# Fitting a helical minibinder to an AIM24 family protein

A phenylalanine on a β-strand is the landmark of this site on an AIM24 family protein from Streptomyces. Leucines and an isoleucine surround it, with an aspartate and an arginine also nearby. All structures and binding changes here are computational predictions, not experimental observations.

Target sequence: MAAHLRSEDGWLLVGDQQIVVEVDLGLFLPDTGLWGGVLHNIPGGLASSMRDVEARLRLQTGQVRRIRLLAGPDDEMSVAFIGEGTAPF

Starting minibinder, 92 residues: LNLPKGGNFTLEDIRRLLNGLPEKREIKRNIREMLEEHEAGNDEKWVLKFVEFAEVFYKAVRPLALSAADTTKAARLAAIALVEEVRAIEAA

In silico complex, binder last:
């Protein structure tokens, strides 16, 4: 059940904000190609304010994907996410 | 409602956790619907069903105070366990 495939720097794009993040990428359900992971270095409290806002993830390859941020503790600097569309790896 | 600390919990630990959740029926339905939408090729719909599962599951396990990484692992293992349950019924 390997969930984590790679880590890289990237940009979280929310509204007009661009946040440099460390991205852990992987597959949630290999049979479906469902992908996602964890974003690190998120300012505390930001993840809960972004729950209803469209988010995109830009990777070092230049690929951009829409993502859904999952609810989590306000004081944590990491947030889980689910990717939309084709996995960028 | 318990998991071994340190992120070393297993799929069996998660099966036990799921069996103790009042929300299990709802999240199993979410996973079943996700699989149906995925098989139909409805990419946006099946991702939304997984998000619904994940939000219910994360809320249900919040008292465990897991890190984001451990919560993600728990959700992954829960989804795997529920997929296995759904597929076992279909195979019977």

The landmark is target F28, and the binder approaches its surroundings with helices 2, 3 and 4. Edits are always to the binder, and each mutant is compared with its parent, the best design up to that point.

## Helix 4 and the target's aspartate

The first mutant combines A69V and R87V on helix 4. Binder A69 only grazes target V38, while R87 forms a salt bridge with target D31. Predicted affinity decreases sharply, and no reliable bound structure emerges. Valine cannot pair with an aspartate, which may explain the loss, though β-branched side chains also tend to sit poorly in helices.

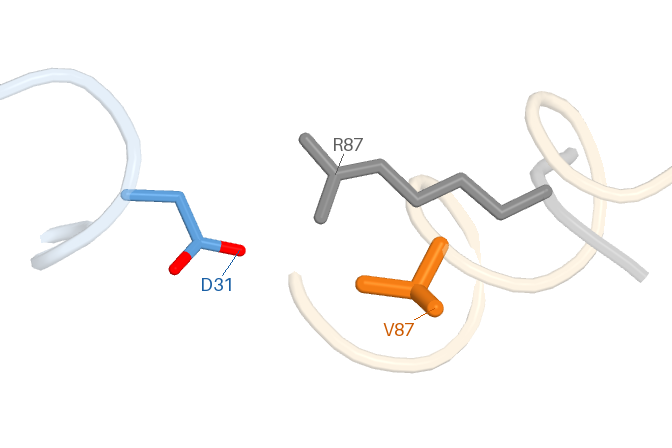
R87V beside target D31, with the old side chain in gray, the new one in orange and target residues in blue. The close-ups each come from a single predicted structure, whose polar contacts are dashed; the discussion ignores those that don't recur across predictions.

E44D and R87Q change a helix 3 residue with no lasting target contact, along with the same salt-bridging arginine. This mutant comes out far behind in the prediction, and its placement is uncertain. Glutamine is long and polar but uncharged. Neither mutant isolates position 87, but together they suggest that target D31 needs a positive partner.

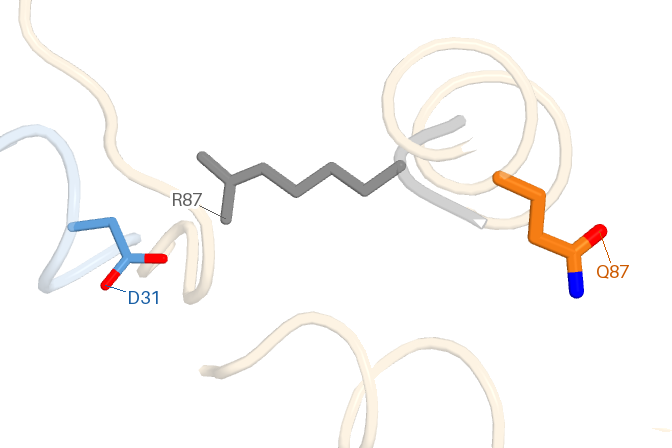
R87Q beside target D31.

## The hydrophobic centre and helix 2

F50L comes with E55D on helix 3. Binder F50 nestles among target F28, L29, L34 and I82, whereas E55 has no regular partner. The pair underperforms in silico and gives no dependable binding mode. Leucine is probably too small to span the patch as the ring does, although the shorter acid at 55 could contribute.

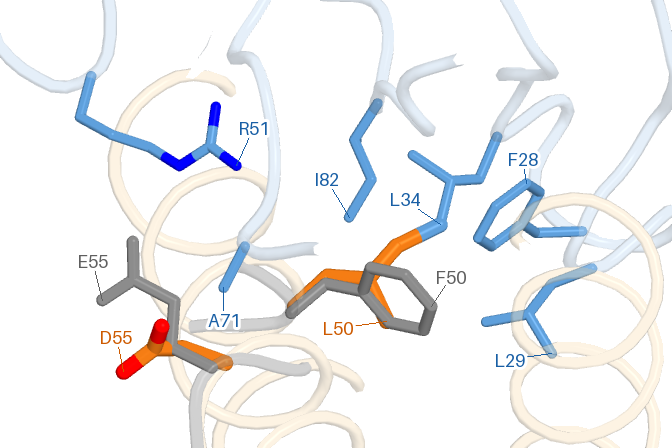
F50L and E55D with target F28, L29, L34, R51, A71 and I82.

Next are M34F and L66N. Binder M34, on helix 2, rests against target L29, and the binder's loop residue L66 brushes target E76. These edits are expected to reduce affinity greatly. The complex cannot be modelled with confidence, so it is only a guess that a rigid ring crowds a space that flexible methionine fits.

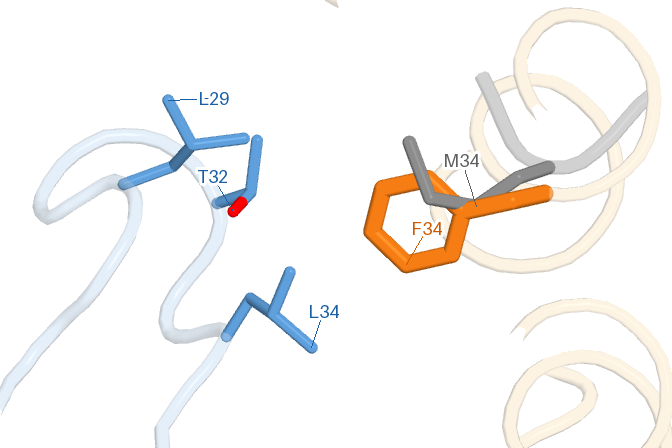
M34F with target L29, T32 and L34.

H38D and I80E introduce acids on helices 2 and 4. Binder H38 lies against target T32 and hydrogen-bonds to its backbone, while I80 just reaches target L29. Predicted affinity decreases steeply, leaving no trustworthy pose. Aspartate may lose the hydrogen bond and repel target D31, and glutamate would put a charge beside a leucine.

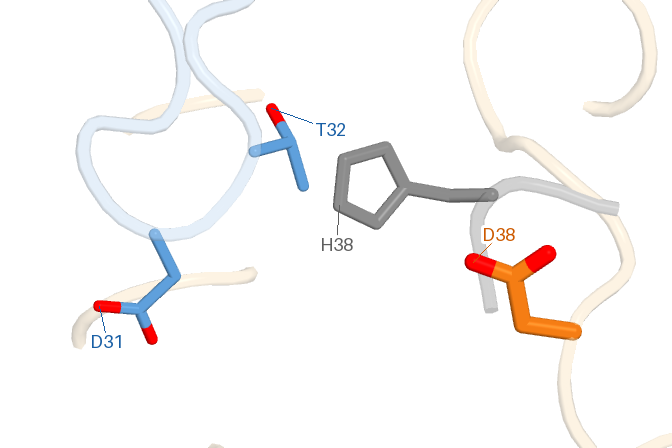
H38D with target D31 and T32.

## Helix 3 between the target's arginine and leucines

V51T alone alters a valine that contacts target R68 and I82. The mutant underperforms by a wide margin in silico, with no convincing docked arrangement. Threonine keeps the shape but trades a methyl for a hydroxyl, which may be costly to bury in this parent's interface.

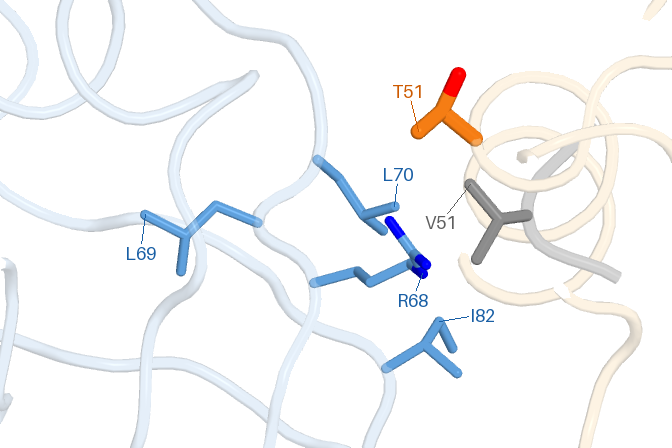
V51T with target R68, L69, L70 and I82.

L48D is paired with A68N. Binder L48 skims target R68, while binder A68, on helix 4, touches target S78 and hydrogen-bonds through its backbone to target E76. This mutant comes out ahead in the prediction, and both edits carry forward. D48 now forms a salt bridge with target R68, and binder N68 hydrogen-bonds to the backbone of target S78. Either polar interaction could account for the gain.

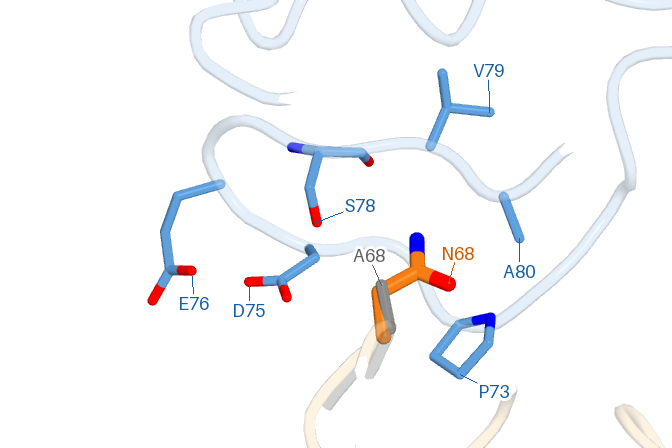
A68N with target P73, D75, E76, S78, V79 and A80.

W46M replaces a helix 3 tryptophan that leans on target T32 and L34. Predicted affinity increases greatly, making this the new parent. M46 keeps only the contact with target L34. Binder M34 moves from target L29 to target L34, F50 also leaves L29, and V51 gains contact with target I82. A slimmer, flexible side chain probably lets the helices settle more comfortably.

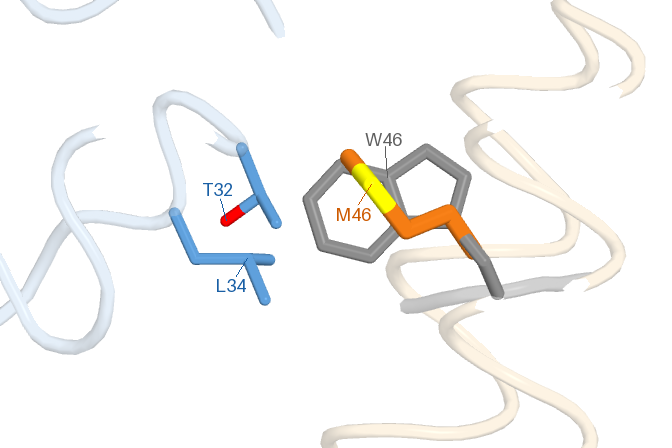
W46M with target T32 and L34.

## Around the target's phenylalanine

N68M and R76I both lie on helix 4. In this parent, binder N68 hydrogen-bonds with target E76 and S78, and R76 lies along target A2, A3 and F28. The mutant falls far behind in the prediction. M68 has no stable partner, I76 meets target L5, D24 and F28, and the binder shifts, breaking the bridge from D48 to target R68. New contacts elsewhere apparently cannot repay the lost polar ones.

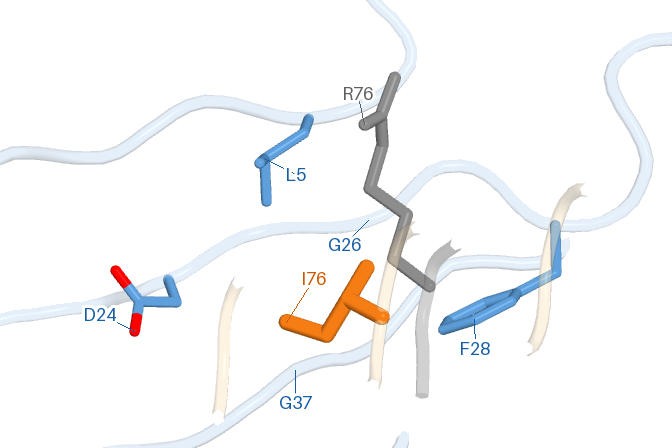
R76I with target L5, D24, G26, F28 and G37.

F50R and R76M alter two neighbours of target F28. Binder F50 also touches target L34 and I82, and R76 also touches target A2 and A3. Together the edits are expected to reduce affinity severely, and the bound geometry is unresolved. Forcing a charge into the hydrophobic centre is the likeliest cause, though R76M may share the blame.

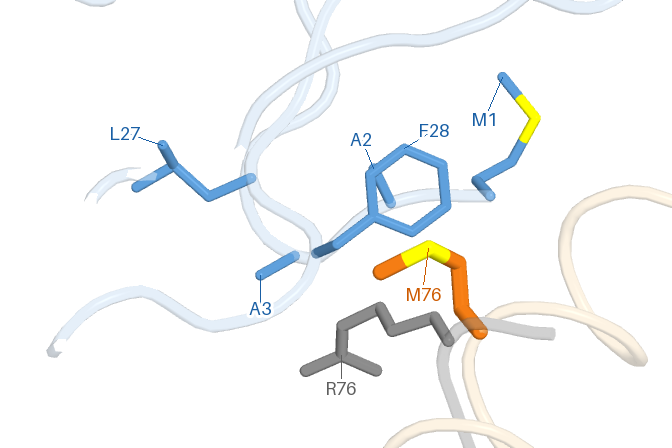
R76M with target M1, A2, A3, L27 and F28.

T72F enlarges a helix 4 threonine that sits on target F28. It strongly underperforms the parent in silico. The ring reaches target F28, G36, G37 and V38, but binder A54 loses target L70, N68 loses a hydrogen bond to target S78, and R76 loses target A2. Accommodating the ring in this orientation seems to disturb the rest of the interface.

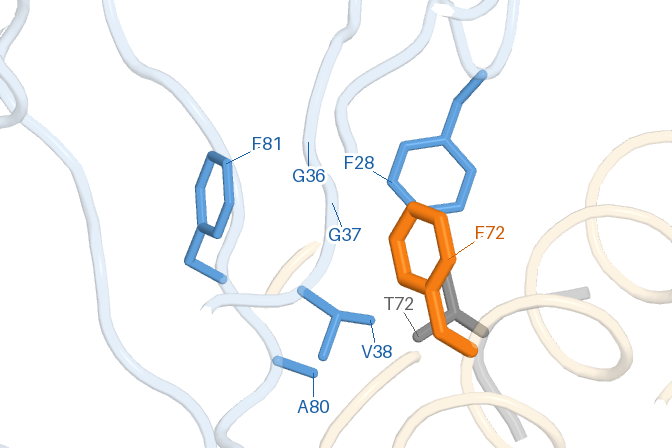
T72F with target F28, G36, G37, V38, A80 and F81.

M34L edits the binder methionine that now rests on target L34. Predicted affinity decreases. The new leucine touches both target L29 and target L34, and little changes elsewhere, so the contacts offer no clear explanation. Along with the M34F mutant, this hints that a flexible, unbranched chain fits best.

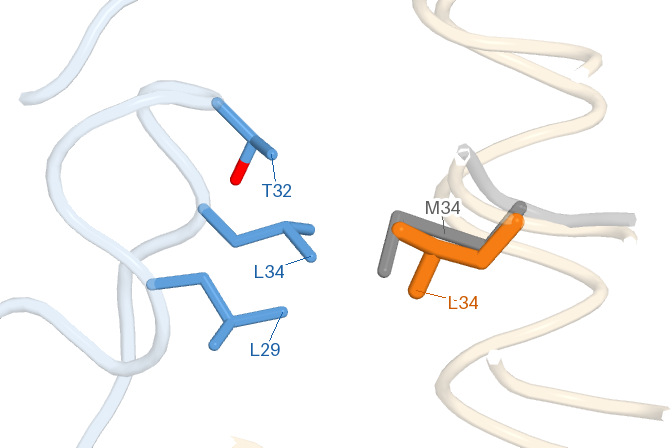
Binder M34L with target L29, T32 and L34.

## The rim and the faces of helices 3 and 4

D48T and K73Q each remove a charge. Binder D48 pairs with target R68, while K73 hardly reaches target M1. Predicted affinity is essentially unchanged, and the parent stays. T48 and Q73 make only glancing contact with those same partners. The salt bridge therefore looks dispensable here, unless K73Q hides its loss.

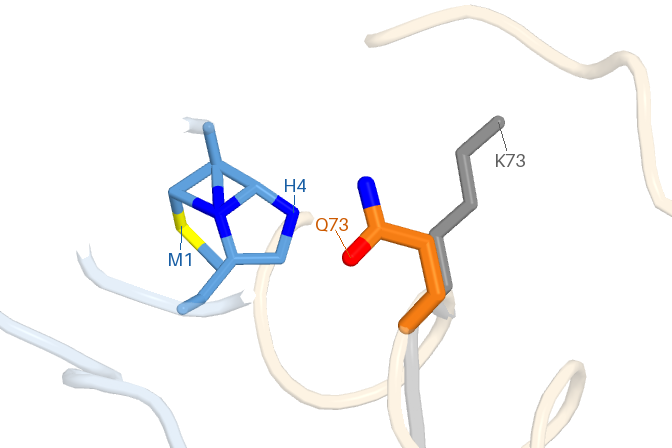
K73Q with target M1 and H4.

A54I and R76K change a helix 3 alanine that touches target L70 and the arginine beside target A2, A3 and F28. The mutant comes out behind in the prediction. I54 reaches target F28, L70 and I82, but K76 keeps only F28, and binder V51 loses target R68. Isoleucine may prop the helix away from the strands, or lysine may cover the surface less well than arginine.

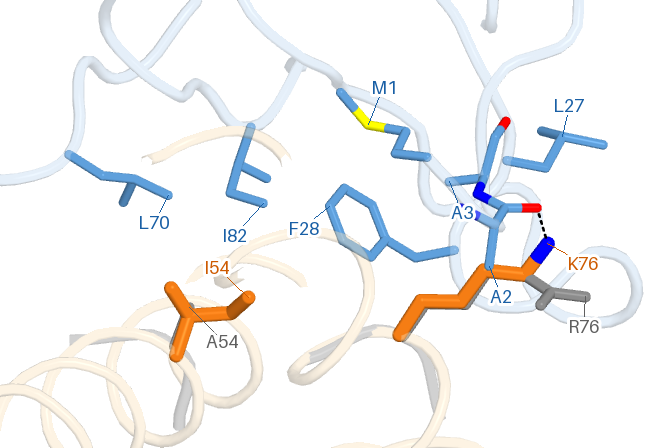
R76K and A54I with target M1, A2, A3, L27, F28, L70 and I82.

V51T and T72F now appear together. In the parent, binder V51 contacts target R68 and I82, and T72 contacts target F28. The combination outperforms the parent in silico, and both edits are kept. F72 now lies across target H4, L5, G26, L27, F28 and G37, where the glycines presumably leave room for a flat ring. T51 keeps target I82, binder V47 picks up target R68, and binder A54 and E55 gain target I82 and L70 respectively, while N68 gives up hydrogen bonds.

Each edit alone carries a large predicted penalty, V51T in the starting design and T72F in this very parent. The likely explanation is coupling: threonine at 51 may permit a seating in which the ring finds a better patch.

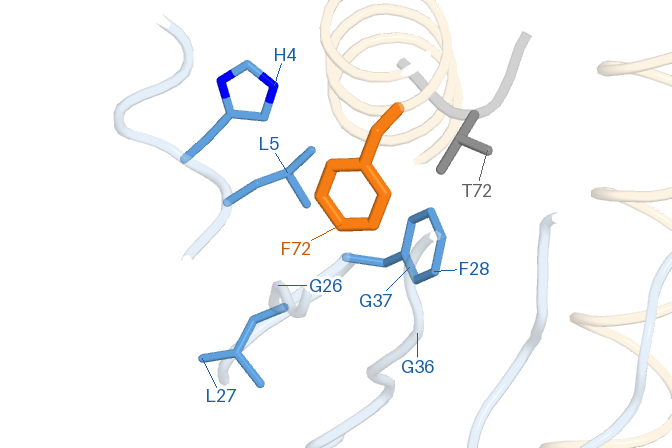
T72F with target H4, L5, G26, L27, F28, G36 and G37.

A75I enlarges a helix 4 alanine at the fringe of target F28. The edit is expected to reduce affinity. I75 does engage F28, and binder Y58 gains target A71 and G72. However, A54 loses target I82, and E55 loses both target L70 and its hydrogen bond to the backbone of target A71. Extra bulk on helix 4 appears to unsettle helix 3.

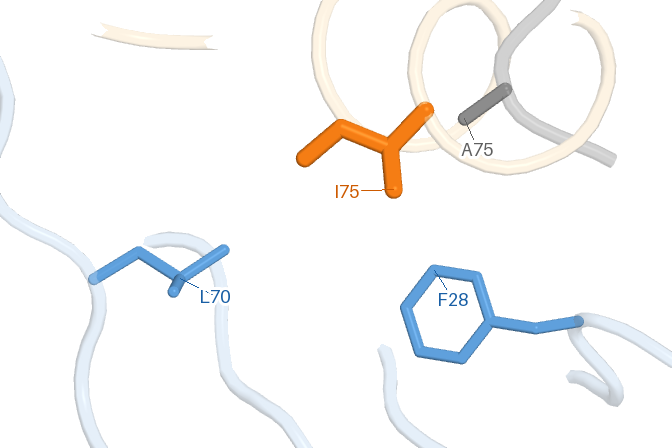
A75I with target F28 and L70.

Another mutant combines A75I with N68A. In the parent, binder N68 rests on target V38 and H40, and A75 grazes target F28. The pair comes out level in the prediction, so the parent is retained. I75 again meets F28, with the same losses at A54 and E55. Binder A68 touches target S78 and V79 and makes a backbone hydrogen bond to target E76, while T51 and Y58 gain hydrogen bonds to the target. N68A thus seems to offset the cost of A75I.

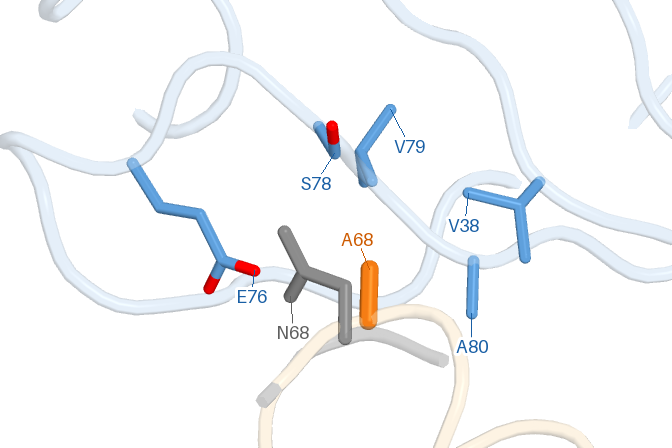
N68A with target V38, E76, S78, V79 and A80.

## The whole interface

The best design carries W46M, L48D, V51T, A68N and T72F. It comes out far ahead of the start in the prediction, with a confidently modelled interface.

Final sequence: LNLPKGGNFTLEDIRRLLNGLPEKREIKRNIREMLEEHEAGNDEKMVDKFTEFAEVFYKAVRPLALSNADTFKAARLAAIALVEEVRAIEAA

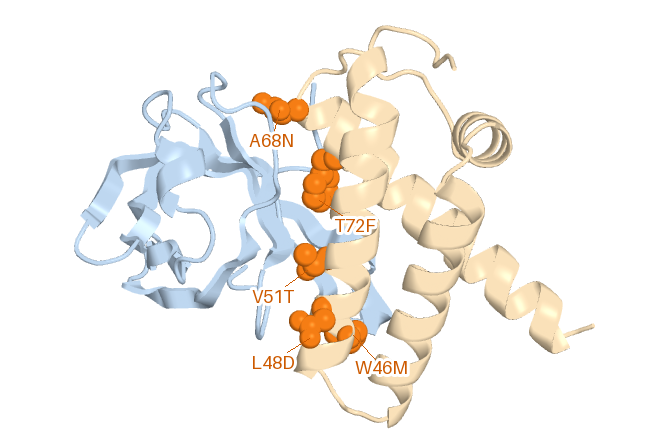
The final complex, with the target in pale blue, the binder in pale orange and side chains that differ from the start as orange spheres.

The predictions favor a hydrophobic centre built on binder F50, which covers target F28, L34 and I82, with flexible methionines at binder positions 34 and 46 against target L34. They favor phenylalanine at 72, across the target's G26 to F28 stretch, only together with threonine at 51. Binder Y58 on target L70 and A80, and binder A79 and V83 on target L29, extend the modelled interface but are untested.

Around that centre, the predictions lean toward keeping binder H38 by target T32, R76 on target F28, and R87, although this evidence comes from paired edits and the R87 salt bridge is not among the final contacts. Binder positions 48 and 68 look more tolerant, accepting aspartate or threonine and asparagine or alanine respectively. The computed results argue against a charged or smaller residue at 50, acids at 38 and 80, and added bulk at 54 or 75, where a larger side chain gains local contacts while other residues lose theirs.